Client: The target is a response regulator transcription factor from Nitriliruptor, possibly just one domain of it: MTRILIVEDDPHVAALVTGLLEFEGYEVVTAVDGLEGLFKVRNADVDAVVLDVMMPDIDGTRVLQQLLEEHDGSLPVPILVMTGSTLGARRCRELLGVRAVIDKPFDPEVLVERVREMLAAATDGPTS

The starting nanobody, numbered sequentially, is: EVQLVESGGGLVQAGGSLRLSCVASGITLEGHILAWYRQPPGNERDWVATILDDITQYADSVKGRFTVSRDNAKNTLYLQMNSLEPEDTATYYCWDFRGNIWGQGTLVTVSS

Modelled complex:
Amino acid sequence: MTRILIVEDDPHVAALVTGLLEFEGYEVVTAVDGLEGLFKVRNADVDAVVLDVMMPDIDGTRVLQQLLEEHDGSLPVPILVMTGSTLGARRCRELLGVRAVIDKPFDPEVLVERVREMLAAATDGPTS
Amino acid sequence: EVQLVESGGGLVQAGGSLRLSCVASGITLEGHILAWYRQPPGNERDWVATILDDITQYADSVKGRFTVSRDNAKNTLYLQMNSLEPEDTATYYCWDFRGNIWGQGTLVTVSS
Repeated sequence: MTRILIVEDDPHVAALVTGLLEFEGYEVVTAVDGLEGLFKVRNADVDAVVLDVMMPDIDGTRVLQQLLEEHDGSLPVPILVMTGSTLGARRCRELLGVRAVIDKPFDPEVLVERVREMLAAATDGPTS
Repeated sequence: EVQLVESGGGLVQAGGSLRLSCVASGITLEGHILAWYRQPPGNERDWVATILDDITQYADSVKGRFTVSRDNAKNTLYLQMNSLEPEDTATYYCWDFRGNIWGQGTLVTVSS
């Protein structure tokens, strides 16, 4: 069963994303901040991450940068970024590509589509 | 057998209000993720609002003016639209995520 980590400090957003992904058949684990998120990426055997970059204690952009540094410019798992920030969105698109970033508030159909896409790309490789 | 039927659309002056309804048959809506979308004439469909239990999310263009709600006893989803603007003119659709089921739509026309 595919396990997806949601890193999100807003419990309403976390509940909505969880509901969407569990209905698609994914197992969902949650983290409420960037430190917990990093711990679970390293330890909870997750297959993908949905990451909110607008968290108060640790900027989600810093989480992303830390993972990239640890893995020589690549990610250990696919990451979909959620952001309500124009500047944060641009930085994340530069690092991950335009399809790995969605806006908050989000269209639920788009969220599900992007998660499905990133999981499919991870199993088939970047060029397939 | 599963159907969503929207109603409540019509012609309204700018600044006015309308309440849209979406009645479900063949399924029970409680616990479902439900949404309203709209398609302005000649444009693509835009997301408007989402509801899961008492959790709601709104597109920025309607936040503060529109309220999504539901009545589980009536198996009905609502969209209360206040302070309507001509840019709100569209066909409004309700959507059930679980079934990927859309209603037929109800037309809202906001005149200046």

Consultant: All the structures and binding effects discussed here are predictions rather than measurements.

Client: What does the first trial, F97Q in the binder's CDR3, do?

Consultant: Predicted affinity decreases. F97 rests against target L20, F23, E24 and V112, while glutamine keeps only L20 and F23. The ring probably covers this largely hydrophobic patch better. The starting design remains the baseline.

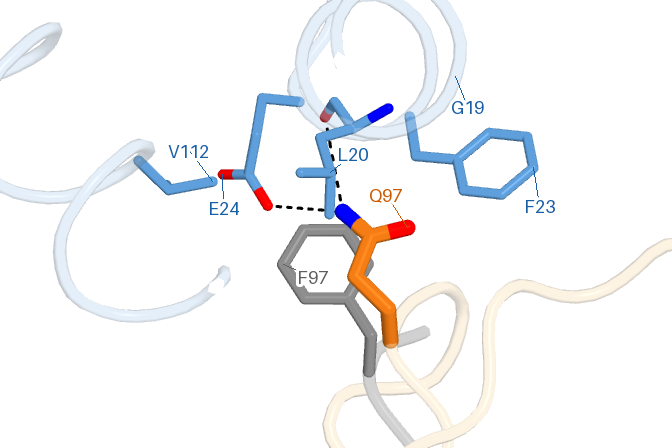
F97Q near target L20, F23, E24 and V112, with the old side chain gray, the new orange and target residues blue. In every panel, a dashed line is a polar contact in that particular model; the text follows the consensus of the predictions, so the two can differ.

Client: What about Q57V in CDR2?

Consultant: It is predicted to bind far more weakly, with no reliable placement on the target. Q57 lies against the target's loop at P105 and F106 and hydrogen-bonds to the F106 backbone. Valine is shorter and has no amide, so it may fit poorly there.

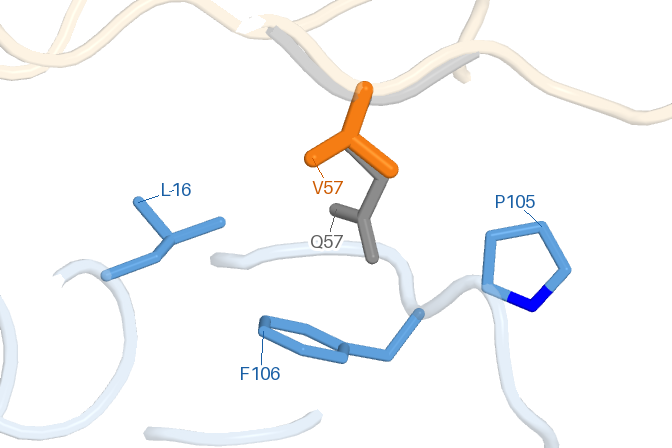
Q57V laid onto the baseline pose, near target L16, P105 and F106.

Client: And N100R in CDR3?

Consultant: Predicted affinity increases, making this the new baseline. N100 has no lasting contact, whereas arginine forms a salt bridge with target E24, despite the like charge of target R116 nearby. Binder W95 also gains a hydrogen bond to target E109, and binder F97 trades target F23 and E24 for P108 and E109. Either the bridge or this rearrangement could contribute.

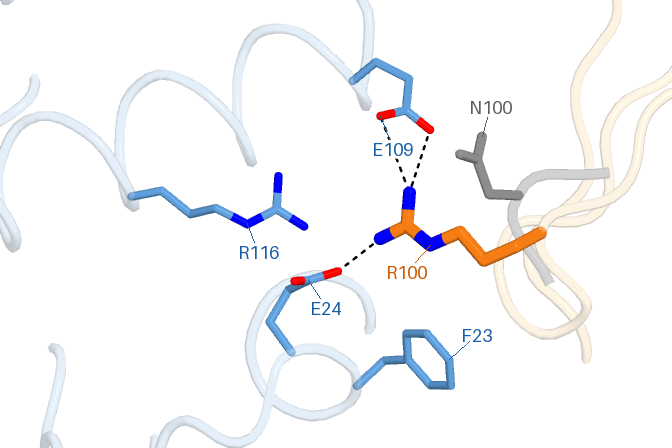
N100R near target E24, E109 and R116.

Client: How does L52I+Y58W+R98Y fare?

Consultant: Predicted affinity falls sharply, and no dependable pose emerges. In the baseline's CDR2, L52 sits on target L16 and Y58 grazes P105, while R98 in CDR3 leans on F23. Altered shapes could disturb any of these, so no single mutation takes the blame.

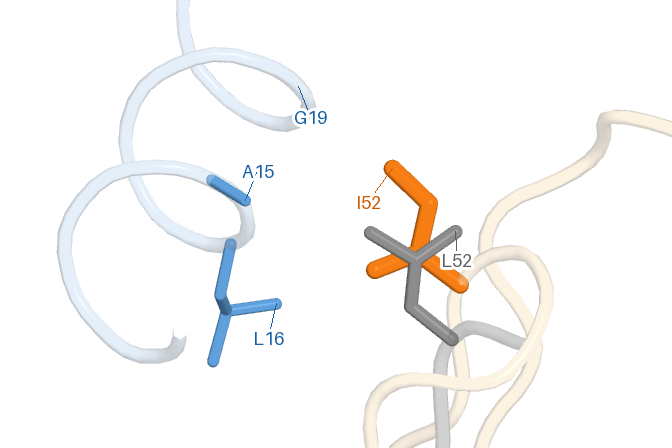
L52I near target A15, L16 and G19.

Client: What does F97Q do with R100 present?

Consultant: Predicted affinity is essentially unchanged, and the baseline stays. Position 97 swaps target L20, P108 and E109 for F23. Binder Y37 gains a hydrogen bond to the E109 backbone and W95 settles on P108, though binder D60 leaves P105. These gains may offset losing the ring, so a mutation's cost seems to depend on its neighbors.

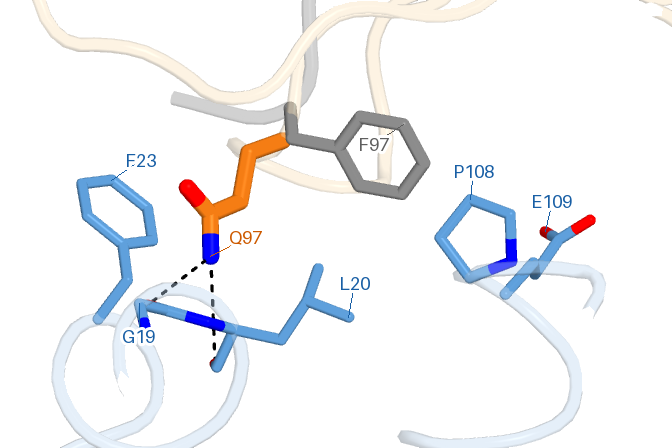
F97Q near target L20, F23, P108 and E109.

Client: Next is E30S+F97H+R100N, spanning CDR1 and CDR3.

Consultant: This variant is predicted to bind much more weakly and cannot be placed confidently. Binder E30 has no steady contact to lose. However, N100 gives up the charge that pairs with target E24, and histidine puts a more polar ring where F97 meets L20 and P108. Their effects cannot be separated.

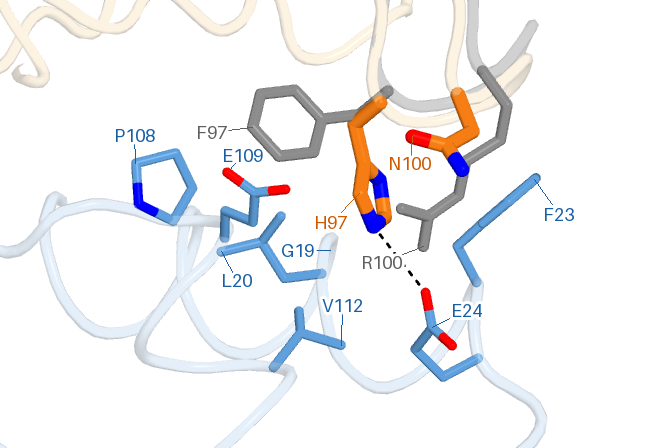
F97H and R100N near target L20, E24, P108 and E109.

Client: What happens with Q57I?

Consultant: Predicted affinity drops steeply, leaving the pose uncertain. Here Q57 touches target L16, P105 and F106 and hydrogen-bonds to the F106 backbone. Isoleucine, like valine, is nonpolar and branches near the backbone, which this spot may not tolerate.

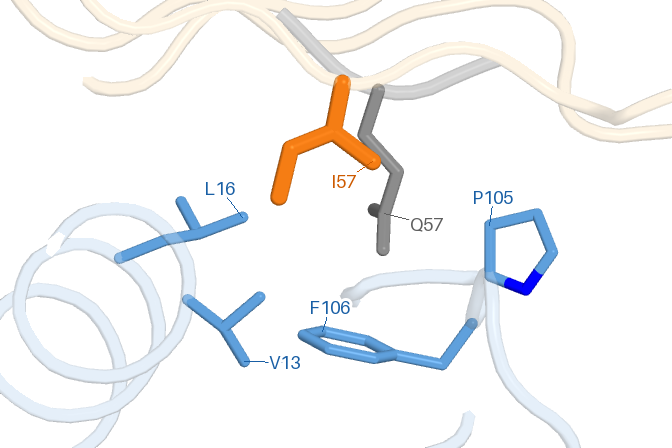
Q57I near target L16, P105 and F106.

Client: And I33L+I55R+R100F?

Consultant: Much weaker binding is predicted, without a trustworthy pose. I33 in CDR1 covers L16, G19 and L20 on a target helix, and I55 in CDR2 meets H12. The mutations reshape the first contact, add charge at the second and remove the partner for target E24. Any could matter.

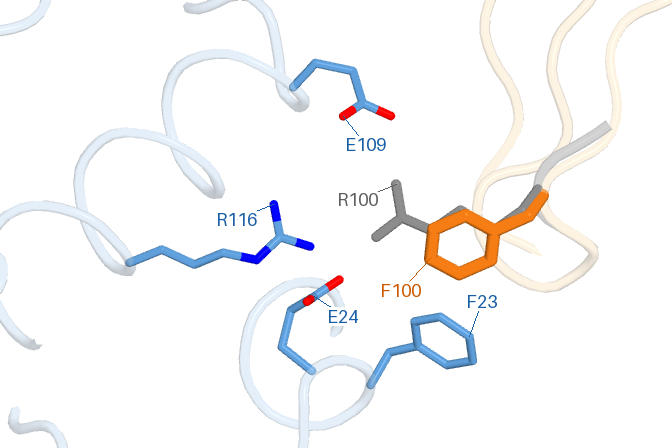
R100F laid onto the baseline pose, near target F23, E24 and R116.

Client: What comes of T50K+Y58L+F97T?

Consultant: Predicted affinity decreases greatly, and the placement is unresolved. T50 in CDR2 touches target L16 and P108, perhaps an awkward setting for a long, charged lysine. The variant also loses the F97 ring and the Y58 ring beside target P105, so the cause is unclear.

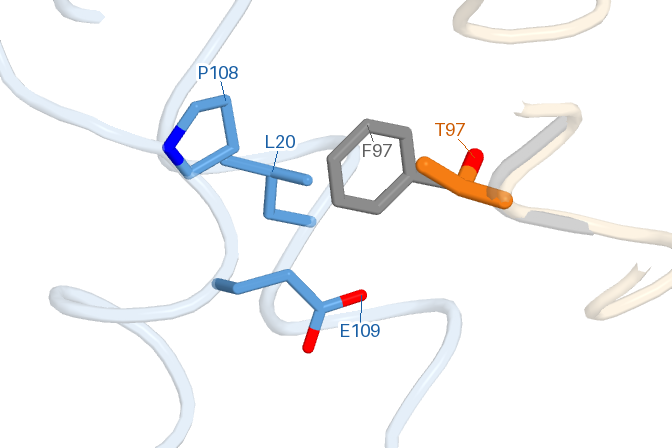
F97T laid onto the baseline pose, near target L20, P108 and E109.

Client: How about A59V in CDR2?

Consultant: It is predicted to bind more weakly. Alanine just brushes target P105, and valine makes no consistent contact. So small a difference does little to explain the result.

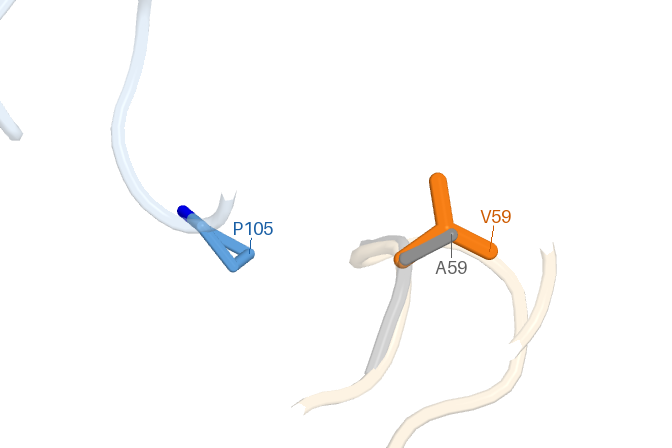
A59V near target P105.

Client: What about I33V+L34N+F97Q, across CDR1 and CDR3?

Consultant: This design is predicted to bind more tightly and becomes the baseline. V33 keeps target L16 and L20 but releases G19, whose backbone now hydrogen-bonds to binder Q97. Q97 also rests on F23, while neither residue at binder position 34 makes steady contact. As with F97Q alone, Y37 bonds to the E109 backbone, W95 gains P108 and D60 loses P105. The R100 salt bridge disappears too.

Since F97Q alone is neutral in this background, the CDR1 mutations appear to contribute. The smaller valine may make room for glutamine, but no trial separates I33V from L34N.

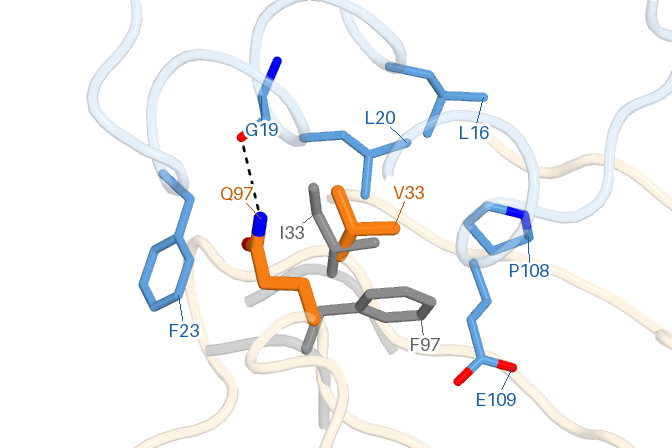
F97Q and I33V near target L16, G19, L20 and F23.

Client: And T50P+Q97A+G99H?

Consultant: A large decrease in affinity is predicted. Alanine loses the G19 hydrogen bond and F23 contact, only skimming target L20 and E24. H99 in CDR3, like the glycine, finds no steady partner. P50 sits more firmly on target L16 and P108, and R100 regains its salt bridge, but binder D46 approaches the like-charged target D107. Lost Q97 contacts, repulsion or backbone strain may outweigh the gains.

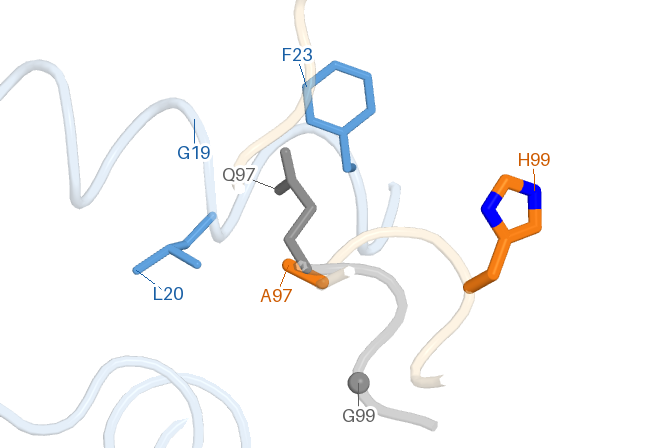
Q97A and G99H near target G19, L20 and F23.

Client: What does Q57I do on this baseline?

Consultant: It is predicted to bind far more weakly. Isoleucine keeps target L16 but exchanges P105 for F106. Q57 shows no F106 hydrogen bond in this baseline, so that bond cannot be the whole explanation. Glutamine's slender shape or polarity may matter more generally.

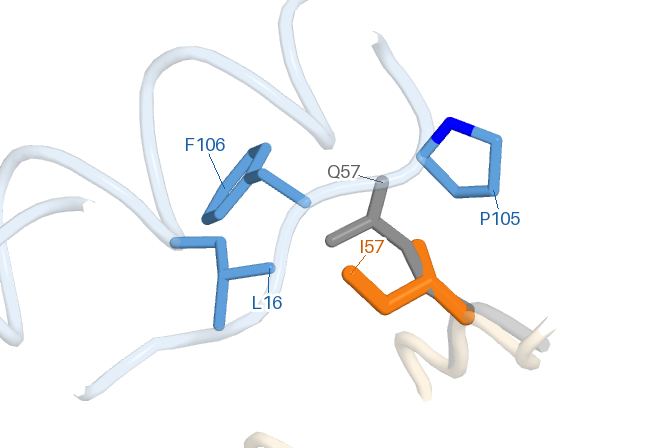
Q57I near target L16, P105 and F106.

Client: And I55L in CDR2?

Consultant: Predicted affinity declines substantially. Isoleucine spans target H12 and L16, while leucine reaches only H12. The two are the same size, suggesting that the branch position determines the fit.

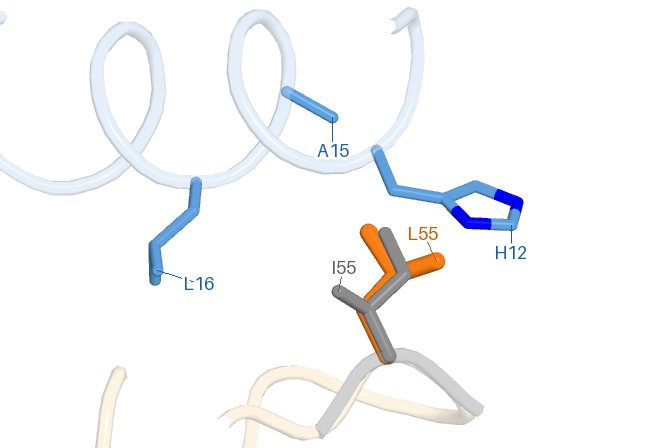
I55L near target H12, A15 and L16.

Client: How does A35I+W95N+Q97L fare?

Consultant: Binding is predicted to be much weaker. I35 in CDR1 and the binder's T50 both gain contact with target P108, but N95 in CDR3 loses the tryptophan's hold there. L97 keeps F23 without the G19 hydrogen bond, and binder Y37 no longer rests against D107. The added packing apparently cannot cover the combined losses.

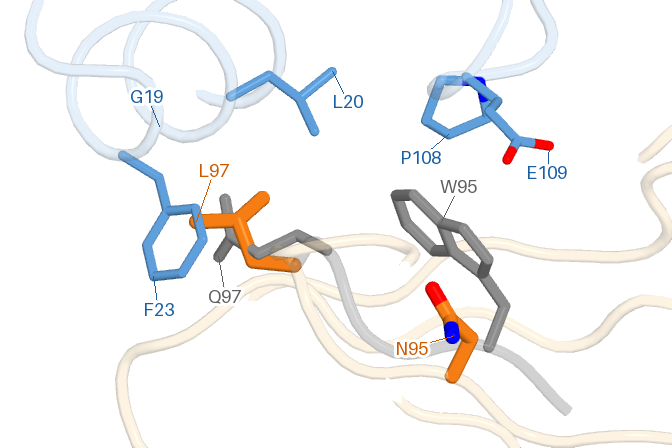
Q97L and W95N near target G19, F23 and P108.

Client: What about A35P+Q57R+R98E?

Consultant: Predicted affinity is far lower, with no convincing pose. Proline could distort the binder backbone where A35 grazes target P108, arginine brings charge to the Q57 site on L16 and P105, and glutamate reverses the charge beside F23. The trial cannot distinguish these possibilities.

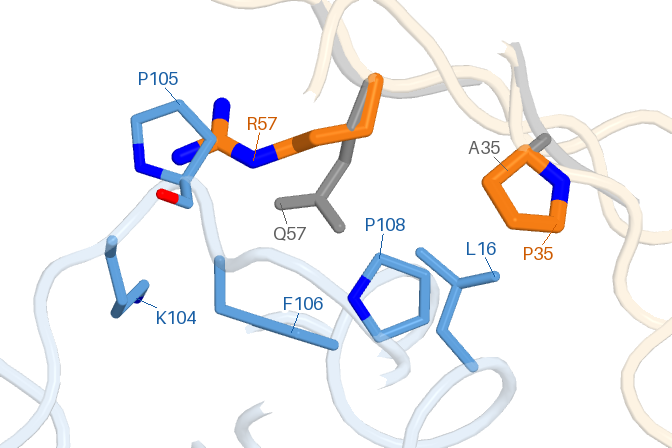
Q57R and A35P laid onto the baseline pose, near target L16, P105 and P108.

Client: Which design is best overall?

Consultant: The one carrying I33V+L34N+F97Q+N100R, which has a confidently modelled interface and is predicted to bind far more tightly than the start: EVQLVESGGGLVQAGGSLRLSCVASGITLEGHVNAWYRQPPGNERDWVATILDDITQYADSVKGRFTVSRDNAKNTLYLQMNSLEPEDTATYYCWDQRGRIWGQGTLVTVSS

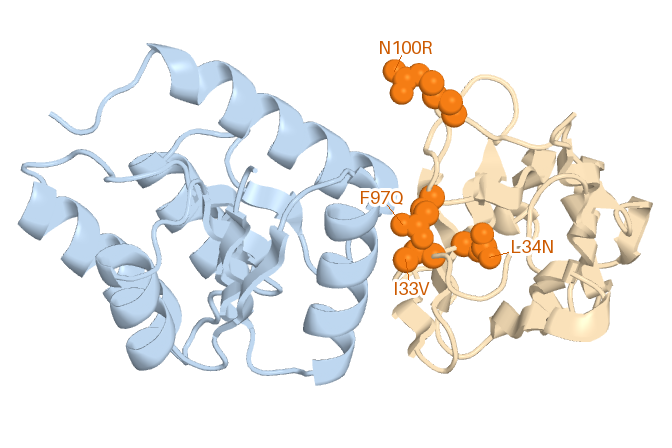
The final complex, with the target pale blue, the binder pale orange and side chains differing from the start as orange spheres.

Client: So what does this target want from a binder?

Consultant: The predictions favor closely fitted hydrophobic side chains along the target's H12 to F23 helix: binder V33 and L52 on L16, with isoleucine at 55 spanning H12 and L16. Glutamine suits position 97 when accompanied by V33 and N34, bonding to the G19 backbone and joining R98 against F23.

Along target P105 to E109, the modelled interface relies on aromatics: W95 and the framework's W47, W102 and Y37, the last hydrogen-bonding to D107 and the E109 backbone. Glutamine is favored at binder position 57, and arginine over asparagine at 100, although its salt bridge is absent from the best design.

The predictions argue against valine or isoleucine at 57, leucine at 55 and valine at 59. Prolines at 35 or 50, new charges at 50, 55 or 57, and replacing W95 also warrant caution, though these appear only alongside other mutations.